# Sequential Replacements in a Minibinder

The target was the mannose-6-phosphate isomerase type II C-terminal domain-containing protein.

Target sequence: MQTPKPYREERPWGEELWVSNDRPSMVKILSIKPHEELSLQYHRNRDEFWHVISGDGTAIVDNDHVSLKAGVDQFVPKGINHRLMGGVMELIILELSFGEFDEKDIIRLEDKYGRIT

Starting binder sequence: QPPLEREELELDLGGGLTLRTVVERYPAAIVVIFYIVPSPDPDRPALSEAELDEALAAYWAPVLRARRRFGIDNPEADRYLEAAVVAYVRAARR

Folding the sequences together gives this model.
Amino acid sequence: MQTPKPYREERPWGEELWVSNDRPSMVKILSIKPHEELSLQYHRNRDEFWHVISGDGTAIVDNDHVSLKAGVDQFVPKGINHRLMGGVMELIILELSFGEFDEKDIIRLEDKYGRIT
Amino acid sequence: QPPLEREELELDLGGGLTLRTVVERYPAAIVVIFYIVPSPDPDRPALSEAELDEALAAYWAPVLRARRRFGIDNPEADRYLEAAVVAYVRAARR
């Protein structure tokens, strides 16, 4: 089951960002060290929403490189390859997951921090 | 790859729900995870809003201590984390 992608709705007082109609299954803060990267991975049964709290970096989402800085929002649908990479400052991201909580639902495609050449 | 360090905390929310928190340190990152599981003691009544606020305020201190012990000292991130967790807990209780 796939959650609709986020959308913005304008209101007389401003705007709303709609992330999901569902309750998150997990709330996570990721603090990624400068110049470090996480595994390239995807999840079969959960969507993720990222909000960059502070710092800088890059994400791979599907095959796109996304520049990260404070205030950037990024939705990652289930089944989509993704990776987070720290920049020159510590990258801090709020992550909301939607779908079933299951640690076995991590499919790692590439692990670079233990095998950097 | 297993974390280099891991700390777990729990808060019984009453009403059959328990907030679980895991703080993990990896070579590349520090991760704090919040999720809700069924309580071991499901017969306790749900906390009132005032009781919940007080319980979360007390719960927050050891979470932040674990984060700081693992090397994170970022007040803006702490504010986001607290706000997100409060919203998540309130949504789960509806």

All structures and binding outcomes described here were predicted by computation, and none was measured in an assay.

## Round 1: A29T

The starting binder served as the first template. Its A29, in strand 3, rested against target I32. The predicted outcome of A29T was a less stable complex. Threonine kept that contact and reached target L38, so the contacts did not explain the loss.

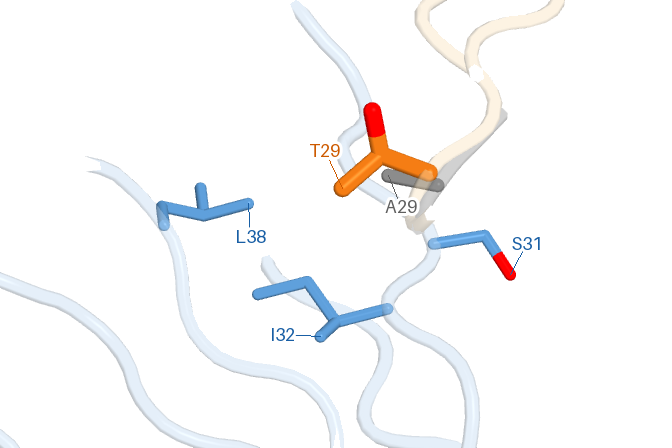
A29T, with the old side chain in gray, the new one in orange, and target S31, I32 and L38 in blue. Dashes in these pictures mark polar contacts in a single prediction; some don't hold up in repeat predictions, and the text doesn't count them.

## Round 2: Y35W, I72S, Y88H

In the template, Y35 of strand 3 touched target F101, and loop residue I72 touched target S31. Binder Y88, in helix 2, lay against target P24, S25 and V27 and hydrogen-bonded to the S25 backbone.

The replacements left predicted affinity about as it was, and the template was kept. W35 added target I106, S72 hydrogen-bonded to target E90, and H88 lost target S25. Binder R67 also bonded to target S31, while binder V31 left target K28. Gains and losses may have balanced.

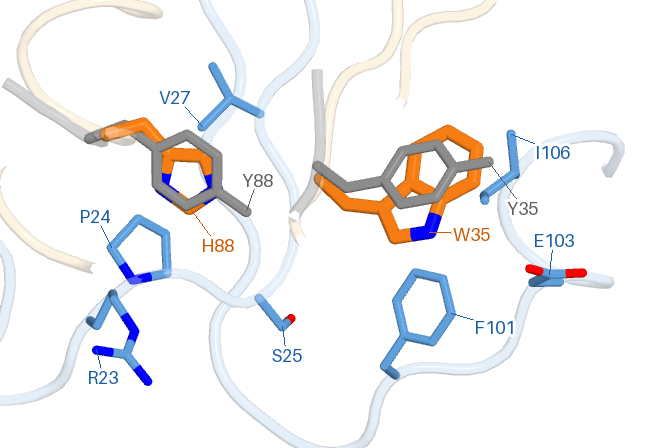
Y88H and Y35W with target P24, S25, V27, F101 and I106.

## Round 3: A77L, A84I, Y88H

All three sites lay in helix 2, where A77 touched target I53 and I92, A84 touched target L94, and Y88 met target P24, S25 and V27. Upon these replacements, the modelled complex formed far less readily.

L77 shifted to target I29, I84 added target V27, and H88 again lost target S25. Binder I72 and Y80 lost their packing against target S31 and H51, respectively. Larger groups in place of the alanines may have displaced the helix, although no replacement was isolated.

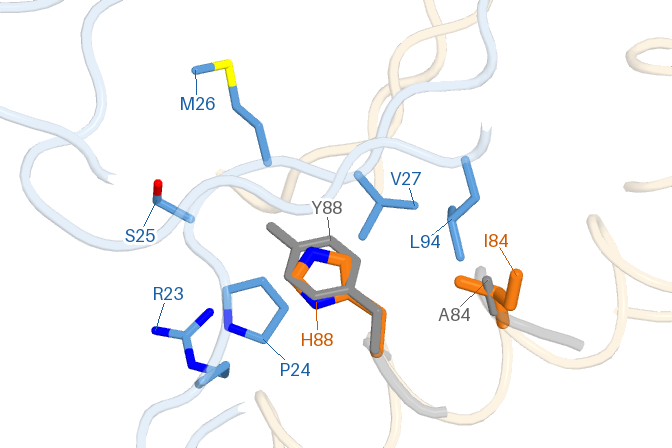
Y88H and A84I with target P24, S25, V27 and L94.

## Round 4: A29G, Y35Q, A61E

Binder A29 and Y35 contacted target I32 and F101, respectively, while A61 in helix 1 had no consistent partner on the target. Modeling suggested that, upon these replacements, the binder lost affinity.

G29 only grazed target S31, I32 and K33, Q35 stayed on target F101, and E61 still made no lasting contact. Glycine may have loosened the strand, or glutamine may have been a poorer partner for an aromatic ring.

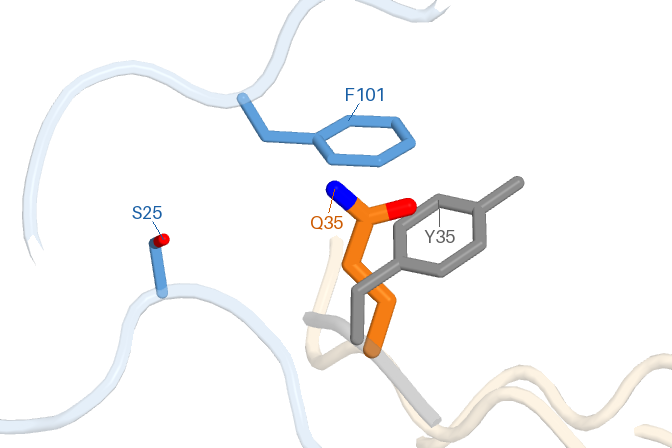
Y35Q with target S25 and F101.

## Round 5: A28I, I33E, A77F

Binder loop residue A28 shared a backbone hydrogen bond with target K33 and touched target E36. I33, in strand 3, met target M26 and K28, and A77 met target I53 and I92. Together the replacements were predicted to destabilize the complex.

I28 added target L38 and Y113, and E33 formed a salt bridge with target K28. F77 traded target I53 for I29, and binder I72 left target S31. This resemblance to round 3 suggested crowding at position 77.

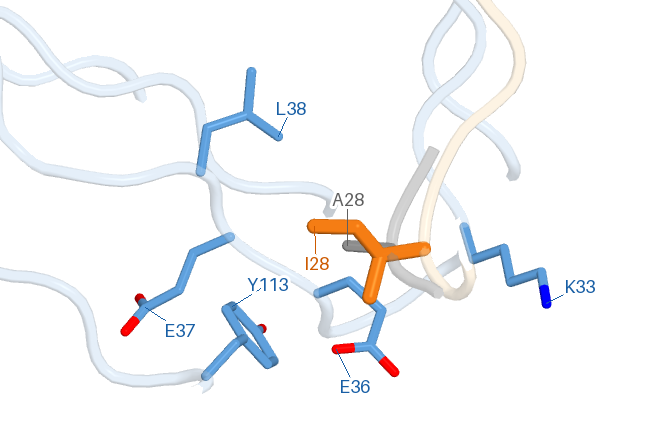
A28I with target K33, E36, L38 and Y113.

## Round 6: A28P

This replacement changed only A28, the backbone partner of target K33 and neighbor of target E36. It greatly weakened predicted affinity.

Proline touched target E36, E37, L38 and Y113, but the backbone bond disappeared. Binder P27 switched its bond from target K33 to R115, and binder A29 left target I32. Proline lacks an amide hydrogen and restricts the backbone, which probably disrupted the pairing.

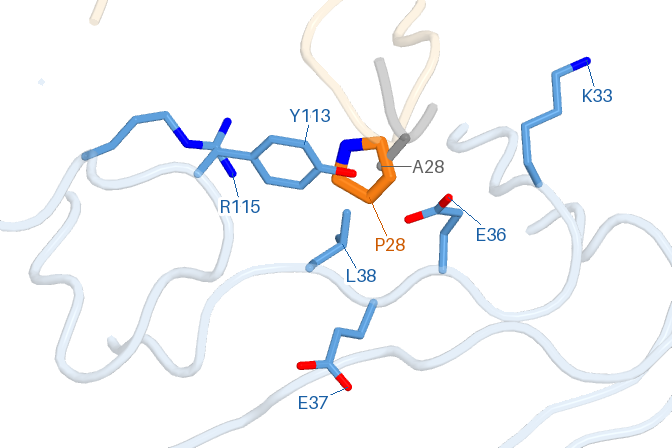
A28P with target K33, E36, E37, L38, Y113 and R115.

## Round 7: A28W

Tryptophan replaced the same alanine beside target K33 and E36. Upon A28W, the complex was predicted to form less readily. W28 preserved the backbone bond and added target Y113. No lost contact accounted for the result, though the loop may have accommodated bulk poorly.

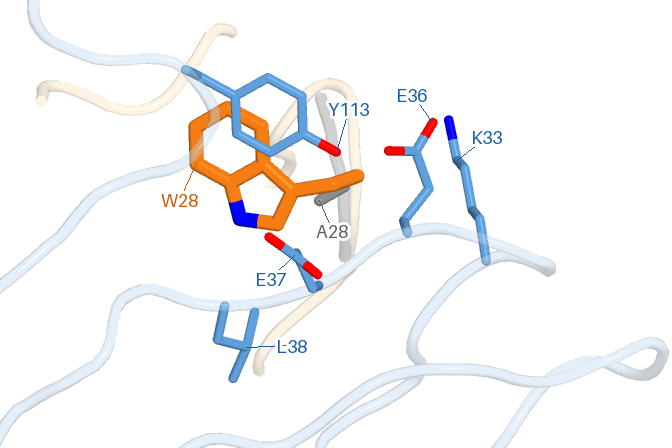
A28W with target K33, E36 and Y113.

## Round 8: I30V

Binder I30, in strand 3, was hydrogen-bonded backbone to backbone with target S31. Modeling suggested that, upon I30V, the binder gained affinity, and this variant became the template.

The backbone bond persisted. Elsewhere, binder A83 gained contact with target W13, and binder A77 lost target I53. Valine retains the β-branching that suits a strand but is one carbon smaller, so it may have let the binder settle differently against the target.

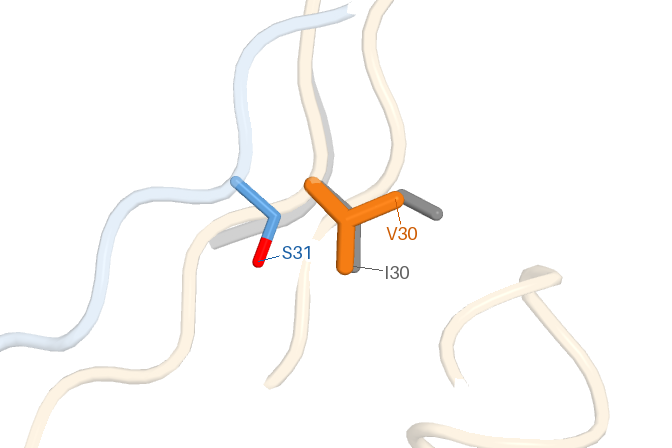
I30V with target S31.

## Round 9: Y88S

Binder Y88 covered target P24, S25 and V27 and bonded to the S25 backbone. The outcome of Y88S was a complex of about the same computed stability, and the template kept its tyrosine.

Serine only brushed target R23, P24 and V27, while binder Y80 regained a hydrogen bond to target H51. Either the ring at 88 contributed little or that bond compensated.

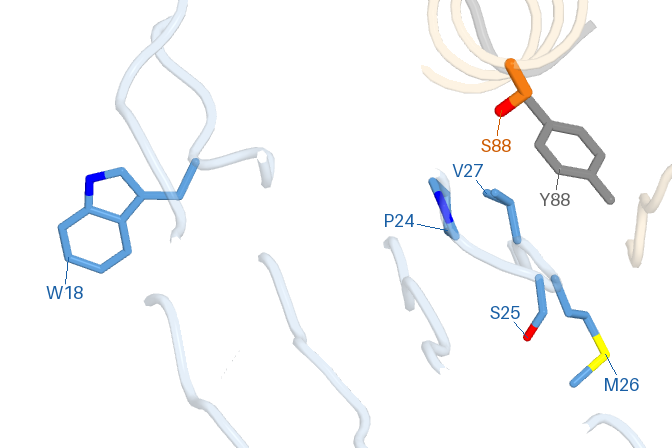
Y88S with target P24, S25 and V27.

## Round 10: E76N, A87N, A91E

Along helix 2, E76 touched target I53, A87 skimmed target W13, L17 and W18, and A91 touched target R23. These replacements weakened predicted affinity.

N76 scarcely reached target I53, and N87 had no lasting contact. E91 stayed against target R23 without forming a salt bridge. Binder A77 regained target I53, but binder A83 lost target W13. Looser helix packing was a plausible cause.

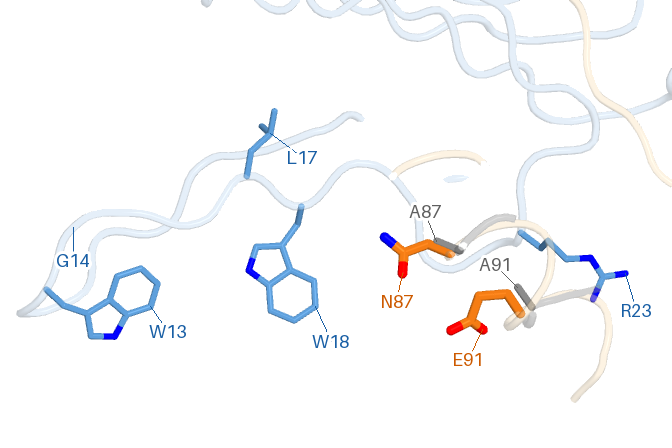
A91E and A87N with target W13, L17, W18 and R23.

## Round 11: Y35W, Y80F, A84L

Binder Y35 contacted target F101. In helix 2, Y80 met target W13, H51 and I53, and A84 met target W13 and L94. Upon these replacements, the modelled complex formed less readily.

W35 kept target F101, F80 touched target I53 and L94, and L84 touched target V27, I29 and L94. Binder positions 80, 83 and 84 all lost target W13, and binder P27 lost target Y113. As in round 3, bulk at 84 may have shifted the helix.

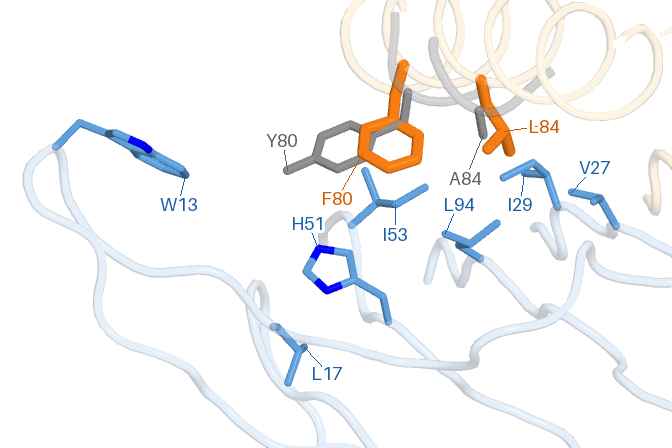
Y80F and A84L with target W13, V27, I29, H51, I53 and L94.

## Round 12: A28W

A28W was now made in the V30 template, where A28 bonded to target K33 and touched target E36 and Y113. Modeling suggested that the binder lost affinity.

W28 added target R115, but binder P27 lost target Y113 and binder A83 lost target W13. A loss on both templates strengthened the inference that this loop favored a small residue.

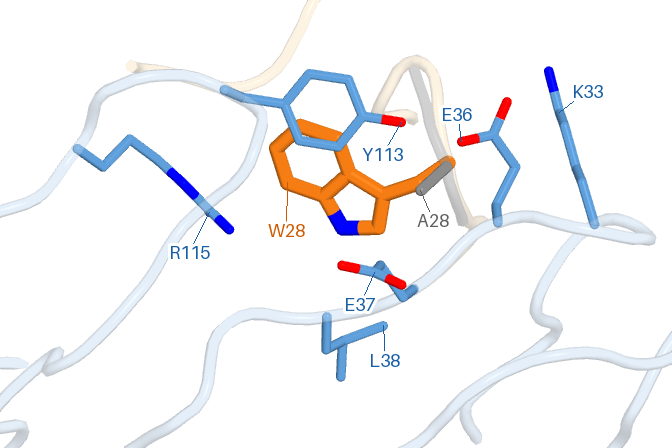
A28W with target K33, E36, Y113 and R115.

## Round 13: Q1G, V30I, I33T

The binder's terminal Q1 grazed target D111 and R115, V30 paired with target S31, and I33 touched target M26 and K28. The predicted outcome was a destabilized complex.

G1 grazed only target R115, and I30 and T33 kept their predecessors' contacts. Binder Y35 gained a hydrogen bond to target E103, while binder A83 lost target W13. Reversal of I30V was the likeliest cause, since round 8 had isolated that difference.

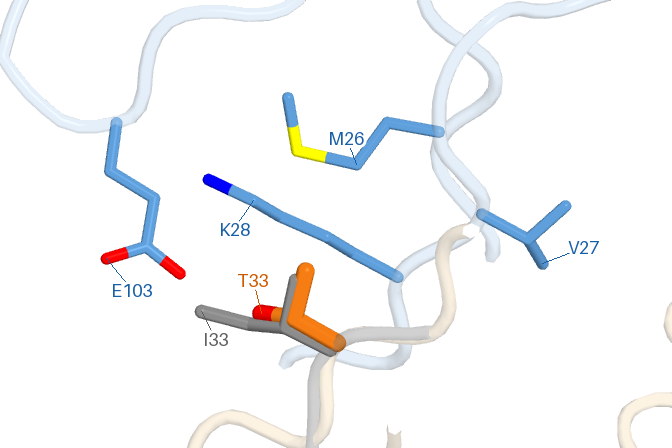
I33T with target M26, K28 and E103.

## Round 14: F34M, Y35M, N74M

In strand 3, F34 paired with the backbone of target V27 and Y35 touched target F101. Binder loop residue N74 touched target I92. The three methionines sharply weakened predicted affinity.

Those contacts survived, and M34 also leaned on target V27, although binder A83 lost target W13. Such modest changes hardly explained the drop. Exchanging rigid rings for flexible chains may have weakened the strand's support.

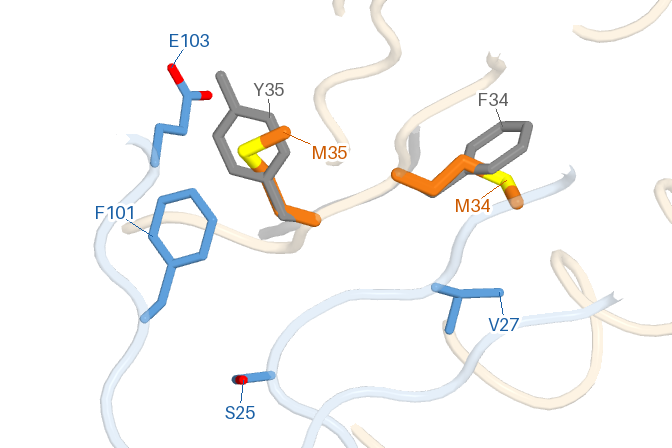
F34M and Y35M with target V27 and F101.

## Round 15: V32R

Binder V32, in the middle of the paired strand, shared backbone hydrogen bonding with target I29. Upon V32R, the complex was predicted to form far less readily.

The variant could not be placed reliably on the target, so its contacts were unknown. A long, charged side chain was probably difficult to bury beside the nonpolar target I29.

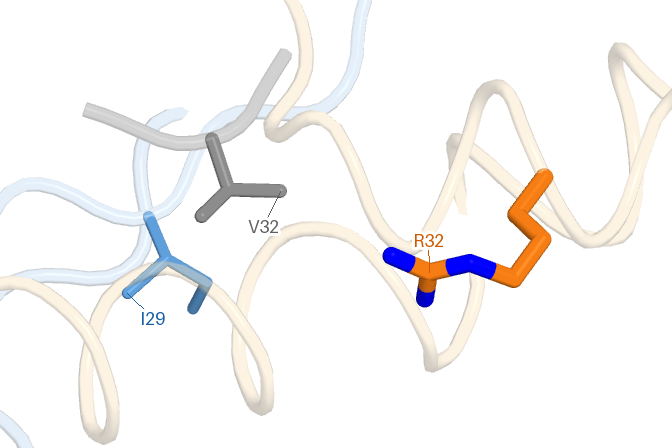
V32R, laid onto the template's pose, with target I29.

## Round 16: Q1G, I33T, Y80Q

Binder Q1 grazed target D111 and R115, I33 met target M26 and K28, and Y80 met target W13, H51 and I53. Modeling suggested that the binder gained affinity, and all three replacements entered the template.

G1 brushed target D111, T33 kept its neighbors, and Q80 retained only target I53. Binder N74 regained a hydrogen bond to target S54, while binder A83 lost target W13, so that contact appeared dispensable. Threonine suits a strand, and glutamine may have eased the helix's fit. Q1G and I33T had also been present in round 13, however, and no single replacement could be credited.

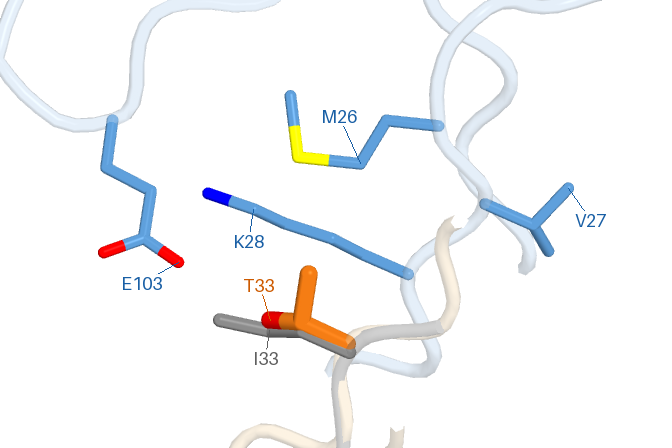
I33T with target M26, V27 and K28.

## Round 17: G1Q, Y35Q, I72L

Binder G1 lightly touched target D111, Y35 lay against target F101, and I72 met target S31 and E90. The computed outcome was a less stable complex.

Q1 made no persistent contact, Q35 kept target F101, and L72 lost target E90. Binder V31 also left target L30. Y35Q had accompanied a loss in round 4 too, which suggested, without proving, a role for the aromatic ring.

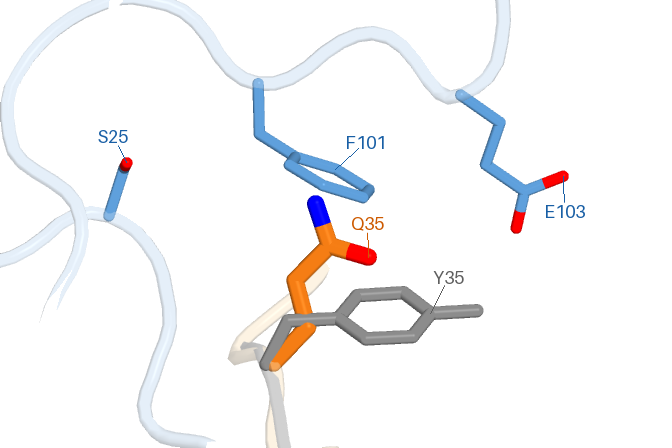
Y35Q with target S25, F101 and E103.

## Round 18: V30N, V32Y, T33R

Binder V30 paired with target S31, V32 paired with and leaned on target I29, and T33 touched target M26 and K28. The replacements greatly reduced predicted affinity.

The backbone bonds remained, and R33 formed a salt bridge with target E103, but binder I72 lost target S31. Removing three β-branched residues may have destabilized the strand, and tyrosine may have crowded position 32.

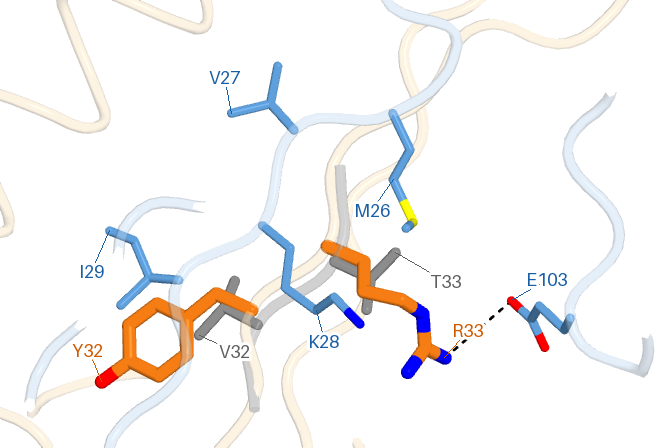
T33R and V32Y with target M26, K28, I29 and E103.

## Round 19: A92Q

Binder A92, near the end of helix 2, made only glancing contact with target R23. Upon A92Q, the modelled complex formed about as readily, and the template was kept. Q92 hydrogen-bonded to the backbone of target P24, but a peripheral bond competes with water and probably added little.

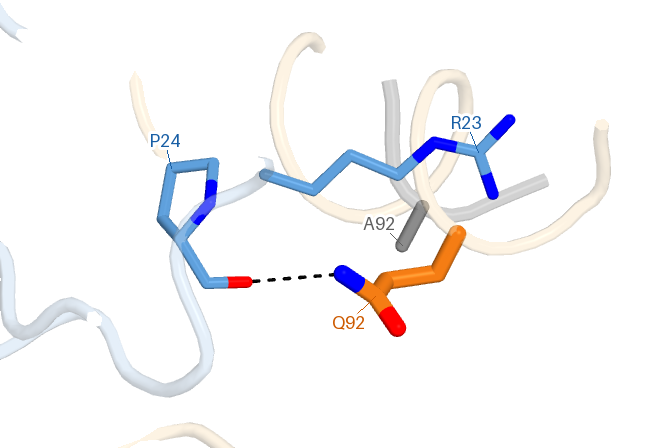
A92Q with target R23 and P24.

## The final design and what the predictions favored

The best design came from round 16 and carried Q1G, I30V, I33T and Y80Q. It was predicted to bind far better than the starting binder, and its interface was modelled with confidence.

Final binder sequence: GPPLEREELELDLGGGLTLRTVVERYPAAVVVTFYIVPSPDPDRPALSEAELDEALAAYWAPVLRARRRFGIDNPEADRQLEAAVVAYVRAARR

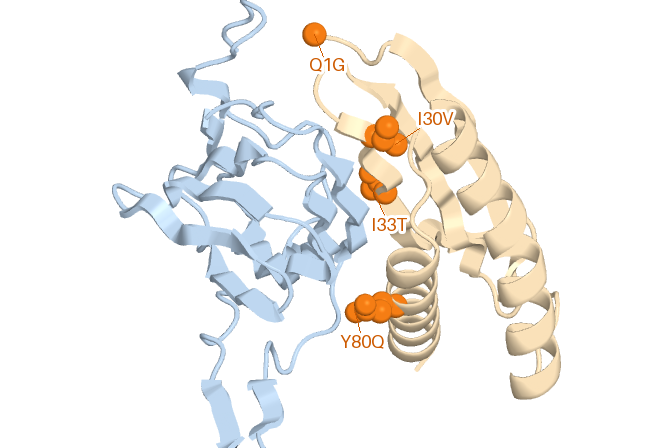
The final complex, with the target in pale blue, the binder in pale orange, and side chains that differ from the start as orange spheres.

The predictions favored a binder that extended the target's sheet, with the backbones of binder residues 28, 30, 32 and 34 bonded to target K33, S31, I29 and V27, respectively. The preferred side chains were alanine at 28 and 29 and compact, β-branched valine at 30 and 32. Threonine at 33, phenylalanine at 34 and an aromatic residue at 35, facing target F101, were supported only by combined replacements.

Beside the strand, binder I72 touched target S31 and E90, and binder N74 bonded to target S54. Helix 2 covered the nonpolar target residues I29, I53 and L94 through Q80, L81 and A84. Alanine appeared preferable at 77 and 84, whereas 88 tolerated serine and 92 tolerated glutamine.

The predictions disfavored proline or bulk at binder position 28, arginine at 32 and, less certainly, larger residues at 77 and 84. Added contacts and salt bridges were no guarantee of better predicted binding, which went instead with compact side chains along an intact backbone pairing.